Biochemist: This site on alpha-ribazole phosphatase mixes charged side chains, aromatic rings and exposed backbone, so a binder must cover nonpolar surface without stranding polar groups. How does a nanobody manage that?

The target sequence is: MRKIILVRHGQTNSNIAGTTQGHTDTSLNETGIVQAQKTGEYIRKNYNISESWSSDLTRCQMTINQITKKFTTTKLLREMSFGNWENKKFQVLKKQFPELTKMFVQGSEKFKAPKGESFQDMADRSIRFISKLNDEDNQGDYLIVTHGGLLRILIISFLNMPMKNSVNFYFDNCSITEIAYDLSNNSLLTKLNATEHLK

The starting nanobody is: QVQLVESGGGMVQPGGSLRLSCAASGFIFSNNWMSWVRRAPGKGPEWVSYINPNGDYIDYADSVKGRFTISRDNAKNTLYLQMNSLKPEDTALYYCARAADIWFLLIGRIWGQGTQVTVSS

Computed backbone of the complex, before any changes:
């Protein structure tokens, strides 16, 4: 079985402020850069990475650049688009749209911000990304750097779980999650949200 | 081995005050949003307050606004809730929880044992 190493990007100021990011191209803050450096040190010591992918958004590229210099970017690994809700404090959105924000927090299939993505839209592009992984014929492990929301969707896709269970997963910035899988769709979650390398 | 240990609950009369504490370990406290959640008898969990990592962004449920004050001490890895002007409807088991950002505002499964607050005549 091959290992898939999943990393959430390092901290941004939007993470601290509770501001939606989505496809808005935010950068790592100082804490996020340190997190990425520690993650890179750990991954280079503990894994034989043959192929690497990153969201094309800057916060993910800044993270993966501290781990490896050879990687492919893709829009398939982007965070959920929040459309008109991007770059807004979530506290303000809760007051203006109490029912829609409740749907978001609960992972409801009915959630979609104006001009944004639904959870199903994310699931559809996650399936396309996983298909690309199955087309690769390498002997080493894979590295994926992406976002908190998409990580939830990738995990349920790898484990063949219902979408409603995506909200049951928690990922810290620069956490490491590991899945062992083969081309026969046998997947094992072997590490979830590991952060010991960040201490 | 993430641990959240709540303390400072007790029995008080209406109009009284209590200060809850939450000692955190096993994660980087200063990088996390922290929250208080309560569960009243026979009810589901109710969000009470959030505080961001730096302590400069705070929100409260309408039911506690003006009466409760959340704070944190990042040097001591401790979260606080000052509860003033307590009412019988504040009777609940109080938990602290961590959240990384807006994606994780539903308090995952990382609650402590809780501390009981009982407000009665």

Structural biologist: We can compare variants with the best design so far, the reference. All structures are predicted, and every verdict on binding is computed from them rather than measured.

Biochemist: The first trial combines p.Ile28Met and p.Trp33Tyr in CDR1. Which binds more tightly, variant or reference?

Structural biologist: The reference, by prediction. Its Ile28 rests against target Leu198, while Trp33 hydrogen-bonds to the backbone of target Asn15 and covers Ile16, Ala17 and Gly18. The variant has no reliable pose, and neither change can be blamed alone.

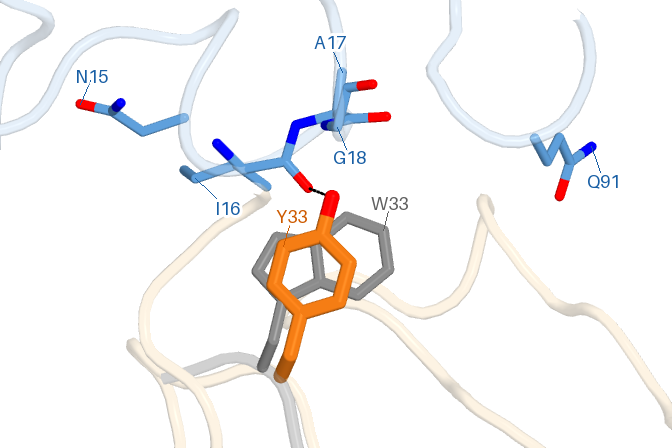
The p.Trp33Tyr change, with the old side chain gray, the new one orange, and target Asn15, Ile16, Ala17, Gly18 and Gln91 blue. These views use one predicted model apiece and draw its polar contacts as dashes; the text goes by what most predictions agree on, which may be fewer bonds.

Biochemist: Would you expect p.Tyr57Phe, in CDR2, to loosen the hold?

Structural biologist: No, the predicted hold is about the same, so the reference stays. Phenylalanine loses the hydrogen bond to target Lys89 and the contact with Ala17, but still lies against Lys89 and Gln91. The hydroxyl seems dispensable.

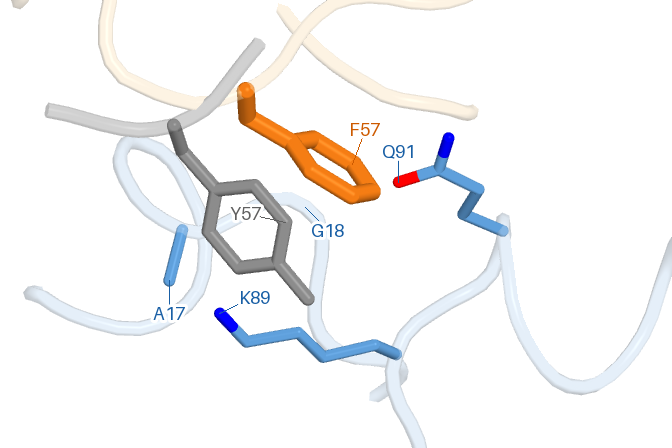
The p.Tyr57Phe change beside target Ala17, Gly18, Lys89 and Gln91.

Biochemist: Would p.Tyr57Arg with p.Trp103Phe, in CDR3, make a stronger or weaker candidate?

Structural biologist: Stronger, as modelled, and both carry forward. Trp103 hydrogen-bonds to target Glu79 and Arg152 in a pocket including Met80, Phe82 and Phe119. The smaller Phe103 instead meets target Thr20 and Phe90, keeping contact with target Phe104. Arg57 loses tyrosine's hydrogen bond and puts positive charge beside target Lys89. That looks unfavorable, but the trial cannot separate the two effects.

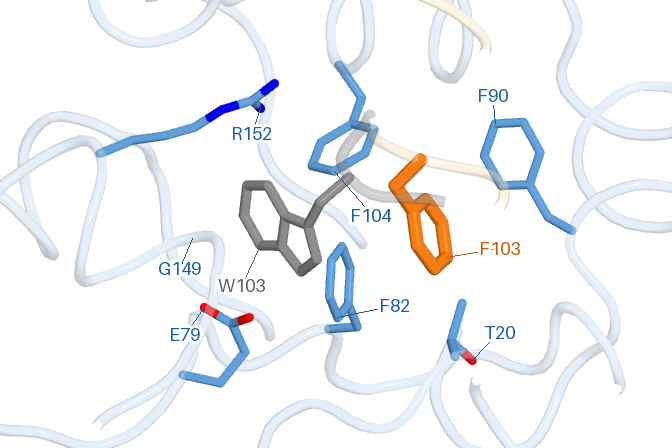
The p.Trp103Phe change among target Thr20, Glu79, Phe82, Phe90, Phe104, Gly149 and Arg152.

Biochemist: Should p.Tyr50Thr, in CDR2, be considered a gain-of-binding variant?

Structural biologist: No, it is predicted to lose binding heavily. Tyr50 lies against target Gln91 and hydrogen-bonds to it. The variant cannot be placed with confidence; threonine keeps a hydroxyl but probably lacks the reach.

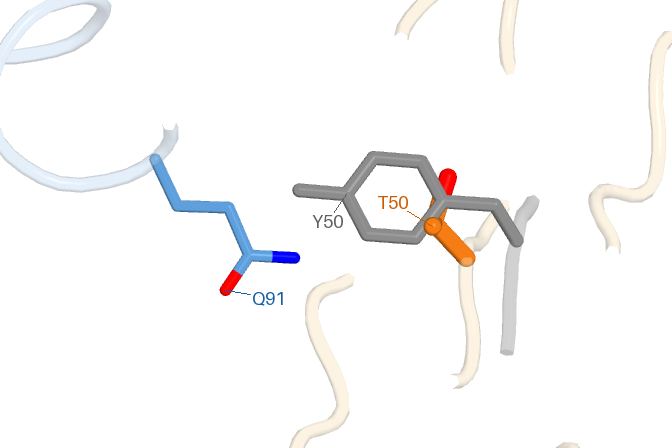
The p.Tyr50Thr change beside target Gln91.

Biochemist: Compare p.Arg98Phe, in CDR3, with the reference. Which binds more tightly?

Structural biologist: The reference, by a wide predicted margin. Arg98 forms a salt bridge with target Asp172 and both touches and hydrogen-bonds to Tyr170. Phenylalanine offers neither charge nor a donor, which may explain why no convincing pose emerges.

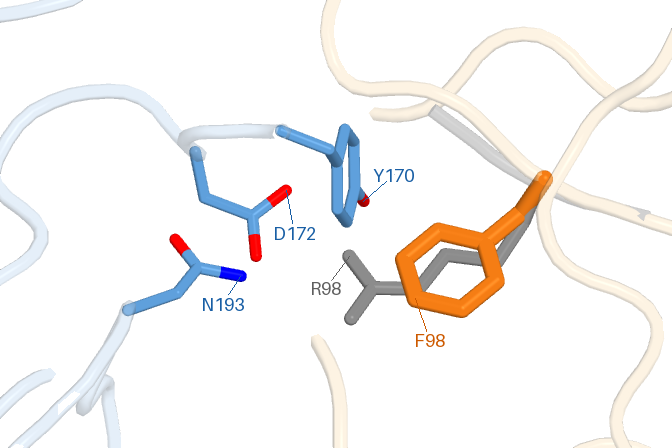
The p.Arg98Phe variant laid onto the earlier pose, with target Tyr170, Asp172 and Asn193.

Biochemist: Would p.Ala99Leu with p.Phe103Asn, both in CDR3, loosen the hold?

Structural biologist: Yes, the modelled hold loosens greatly, and the pose becomes uncertain. Ala99 sits against target Tyr170, where leucine may be too bulky. Asparagine at binder position 103 would offer a small polar amide to target Phe90 and Phe104 in place of a ring. Either change could be responsible.

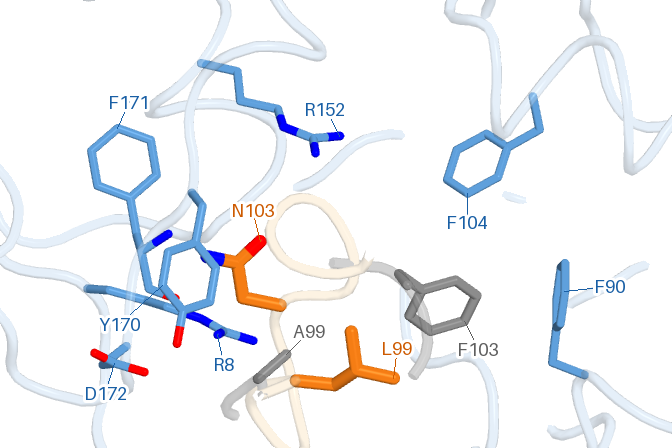
The p.Phe103Asn and p.Ala99Leu variant laid onto the earlier pose, with target Arg8, Phe90, Phe104, Arg152, Tyr170, Phe171 and Asp172.

Biochemist: Is p.Asn52Asp, in CDR2, a stronger or weaker candidate?

Structural biologist: Far weaker, in the prediction. Asn52 hydrogen-bonds to the backbone of target Ile16. Aspartate has a similar shape but is charged and cannot donate that kind of bond. This is a plausible cause, though there is no dependable pose to inspect.

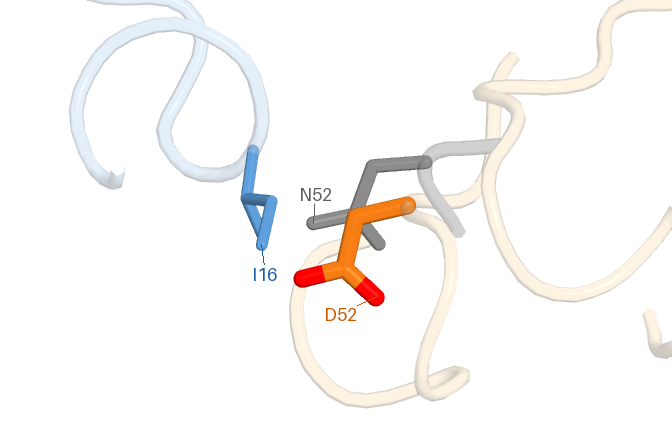
The p.Asn52Asp change beside target Ile16.

Biochemist: Does p.Asn31Leu, in CDR1, count as a gain of binding?

Structural biologist: No, computed binding falls. Asn31 only grazes target Gln11, Thr31 and Gln35, whereas leucine settles against Thr31. This polar patch presumably suits an amide better than a hydrocarbon.

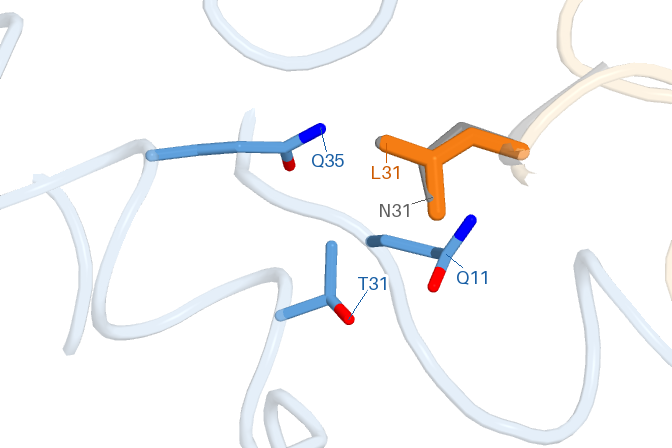
The p.Asn31Leu change near target Gln11, Thr31 and Gln35.

Biochemist: Which binds more tightly, p.Trp33Phe or the reference?

Structural biologist: The reference is predicted to, by far, and the variant finds no trustworthy pose. Phenylalanine remains aromatic but lacks the indole NH that bonds to target Asn15, and offers less surface to Ile16 through Gly18. Both losses may matter.

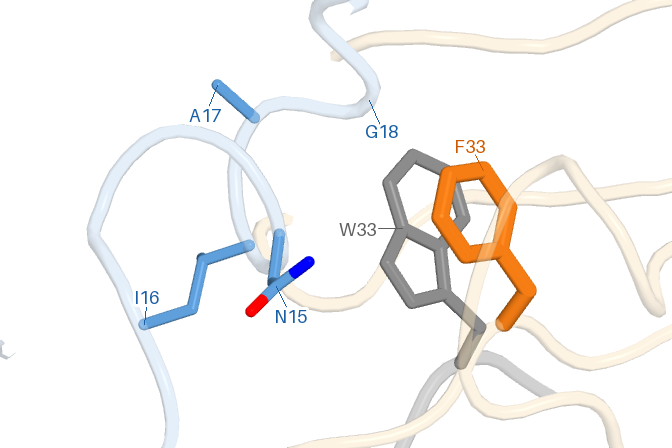
The p.Trp33Phe change beside target Asn15, Ile16, Ala17 and Gly18.

Biochemist: Would you expect p.Arg57Ile to loosen the hold?

Structural biologist: No, it tightens the predicted hold and becomes the reference. Isoleucine removes the positive charge beside target Lys89 and contacts Ala17, while binder Phe104 gains contact with target Arg8. Relief of repulsion is a likely explanation.

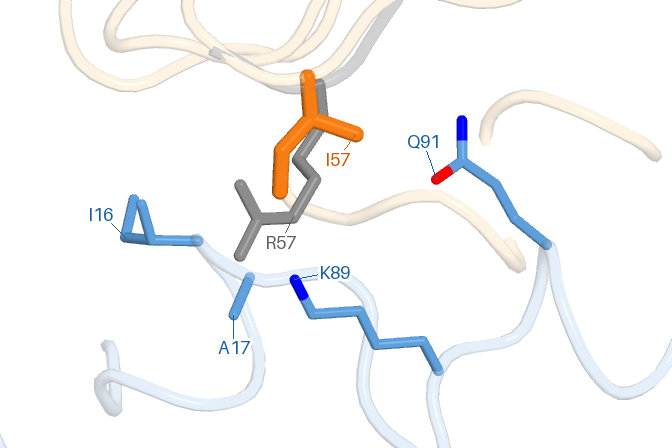
The p.Arg57Ile change among target Ile16, Ala17, Lys89 and Gln91.

Biochemist: Would p.Phe103Tyr with p.Phe104Trp, in CDR3, be stronger or weaker?

Structural biologist: Neither; the predictions look equivalent, so the reference stays. Tyr103 keeps target Phe104 but loses Thr20 and Phe90. Binder Trp104 keeps target Arg152 and Tyr170, trading Arg8, Gly148 and Phe171 for Phe169. Binder Asn31 also gains a backbone hydrogen bond to target Gln11. Together, the larger rings seem to rearrange contacts without net benefit.

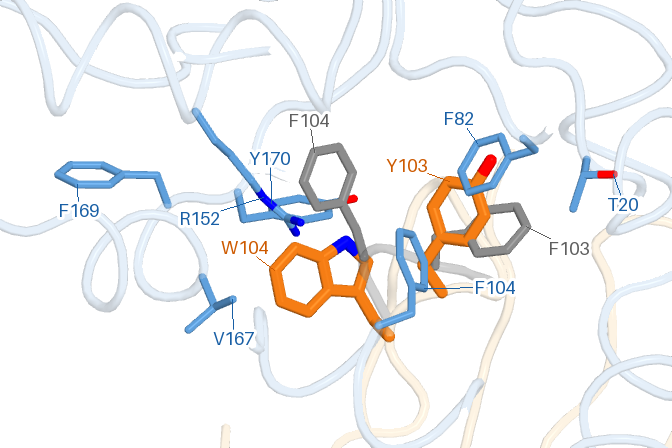
The p.Phe104Trp and p.Phe103Tyr changes among target Thr20, Phe82, Phe104, Arg152, Val167, Phe169 and Tyr170.

Biochemist: Is p.Arg98Lys with p.Asp101Gln, in CDR3, a gain-of-binding variant?

Structural biologist: No, predicted binding drops sharply, leaving no credible pose. In the reference, Arg98 pairs with target Asp172, and Asp101 with target Arg8. Lysine keeps the charge but lacks arginine's flat, hydrogen-bonding head, while glutamine is neutral. Both salt bridges may suffer, but their shares are unresolved.

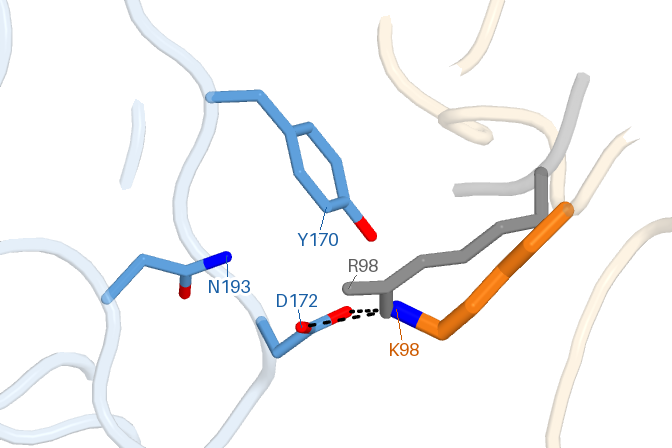
The p.Arg98Lys change near target Tyr170, Asp172 and Asn193.

Biochemist: Compare p.Leu106Phe, in CDR3, with the reference. Which holds more tightly?

Structural biologist: Neither, as modelled, so leucine stays. Leu106 touches target Phe90 and Val105; phenylalanine keeps only Val105, and binder Phe104 loses target Arg8. The position apparently tolerates either hydrophobic side chain.

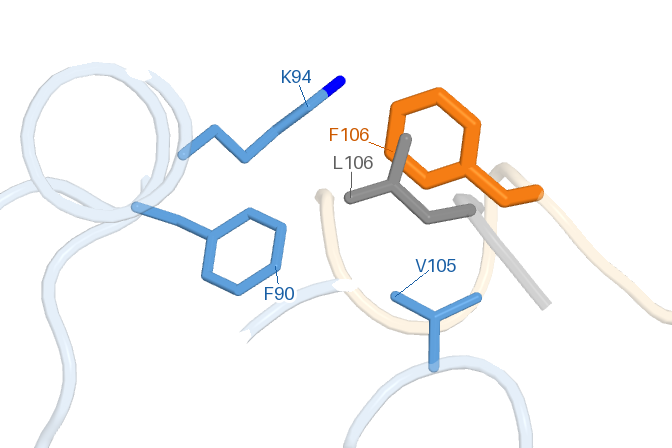
The p.Leu106Phe change near target Phe90, Lys94 and Val105.

Biochemist: Would p.Arg109Gly, also in CDR3, loosen the hold?

Structural biologist: No, the computed hold tightens, and this becomes the reference. Arg109 merely brushes target Val167 and Asn168, glycine makes no lasting contact, and binder Arg98 loses its hydrogen bond to target Tyr170. The contacts do not explain the gain.

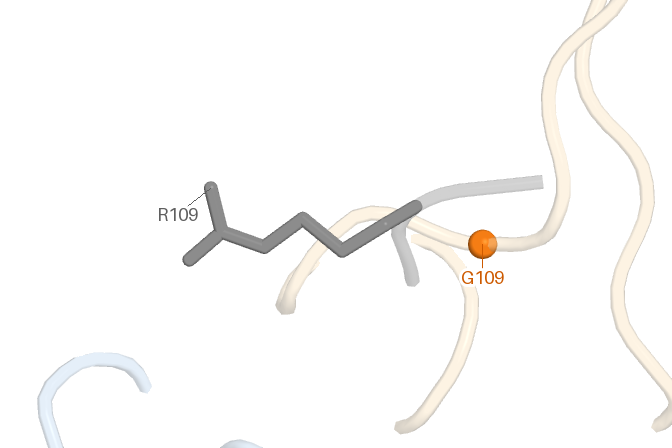
The p.Arg109Gly change, with the old binder laid onto the new pose and no target residue close enough to draw.

Biochemist: Would p.Ile57Thr be a stronger or weaker candidate?

Structural biologist: Neither; it is predicted to be equivalent, and isoleucine stays. Threonine exchanges contact with target Ala17 for a hydrogen bond to Lys89. Since tyrosine and phenylalanine also tie, avoiding positive charge seems to matter more here than any particular contact.

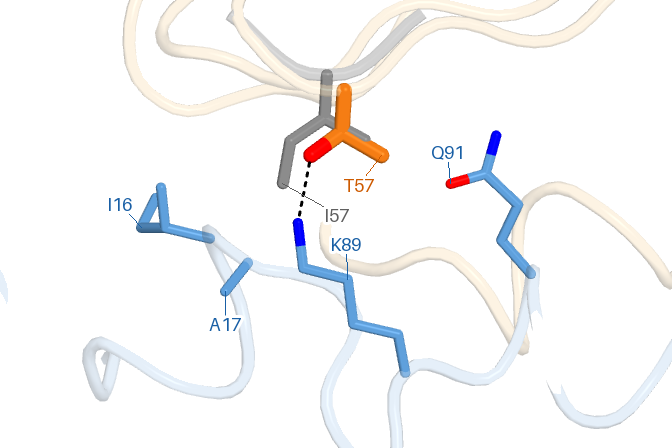
The p.Ile57Thr change among target Ile16, Ala17, Lys89 and Gln91.

Biochemist: Should p.Ala99Arg be considered a gain-of-binding variant?

Structural biologist: No, the predicted loss is large. Alanine fits against target Tyr170, whereas arginine hardly meets it. Binder Ile110 loses that ring too, although Ala100 gains contact with target Asp172. A long side chain probably disrupts a snug fit.

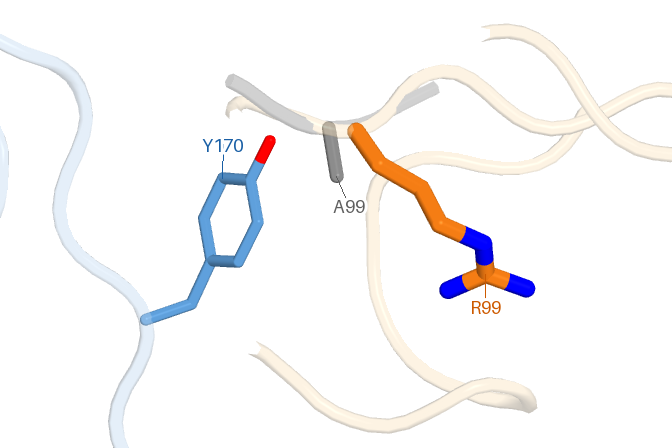
The p.Ala99Arg change beside target Tyr170.

Biochemist: Between p.Trp33Ser and the reference, which binds more tightly?

Structural biologist: The reference, with a large predicted advantage. The variant's pose is unresolved, but serine is probably too short to reach target Asn15 or cover Ile16 through Gly18. With the tyrosine and phenylalanine variants, this suggests that the site suits the whole indole.

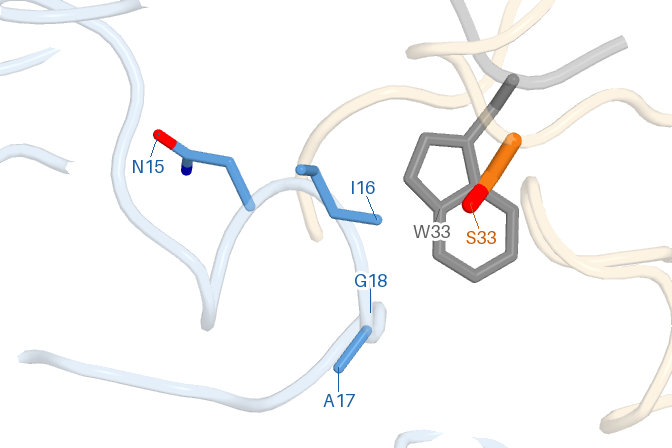
The p.Trp33Ser change beside target Asn15, Ile16, Ala17 and Gly18.

Biochemist: Which design comes out best overall?

Structural biologist: The one carrying p.Tyr57Ile, p.Trp103Phe and p.Arg109Gly relative to the start. Its predicted binding is far better, and its interface is modelled with confidence.

Its sequence is: QVQLVESGGGMVQPGGSLRLSCAASGFIFSNNWMSWVRRAPGKGPEWVSYINPNGDIIDYADSVKGRFTISRDNAKNTLYLQMNSLKPEDTALYYCARAADIFFLLIGGIWGQGTQVTVSS

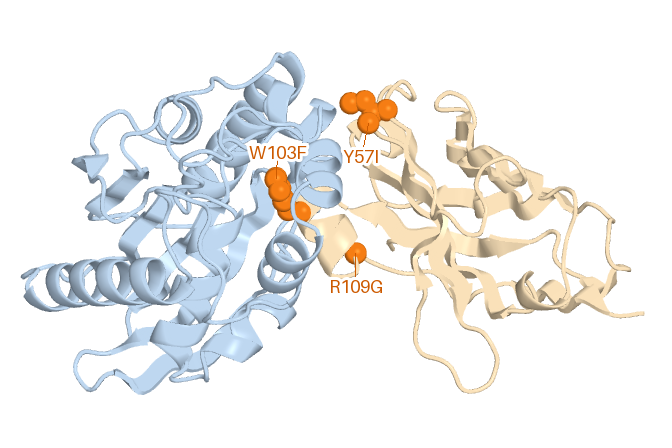
The final complex, with the target pale blue, the binder pale orange and side chains that differ from the start as orange spheres.

Biochemist: So what does this target want from a binder?

Structural biologist: The predictions favor Trp33 and Asn52 bonding to the target backbone at Asn15 and Ile16, and Tyr50 reaching target Gln91. In CDR3, they favor positive Arg98 opposite target Asp172 and small Ala99 against target Tyr170. Negative Asp101 facing target Arg8 and aromatic rings at binder positions 103 and 104 complete the core, though their evidence comes from paired changes.

Binder position 57 accepts several neutral side chains, 106 takes leucine or phenylalanine, and 109 fares better as glycine than arginine. The predictions argue against positive charge beside target Lys89 and, on the binder, against leucine at 31, aspartate at 52, bulk at 99 and smaller replacements for Trp33 or Tyr50.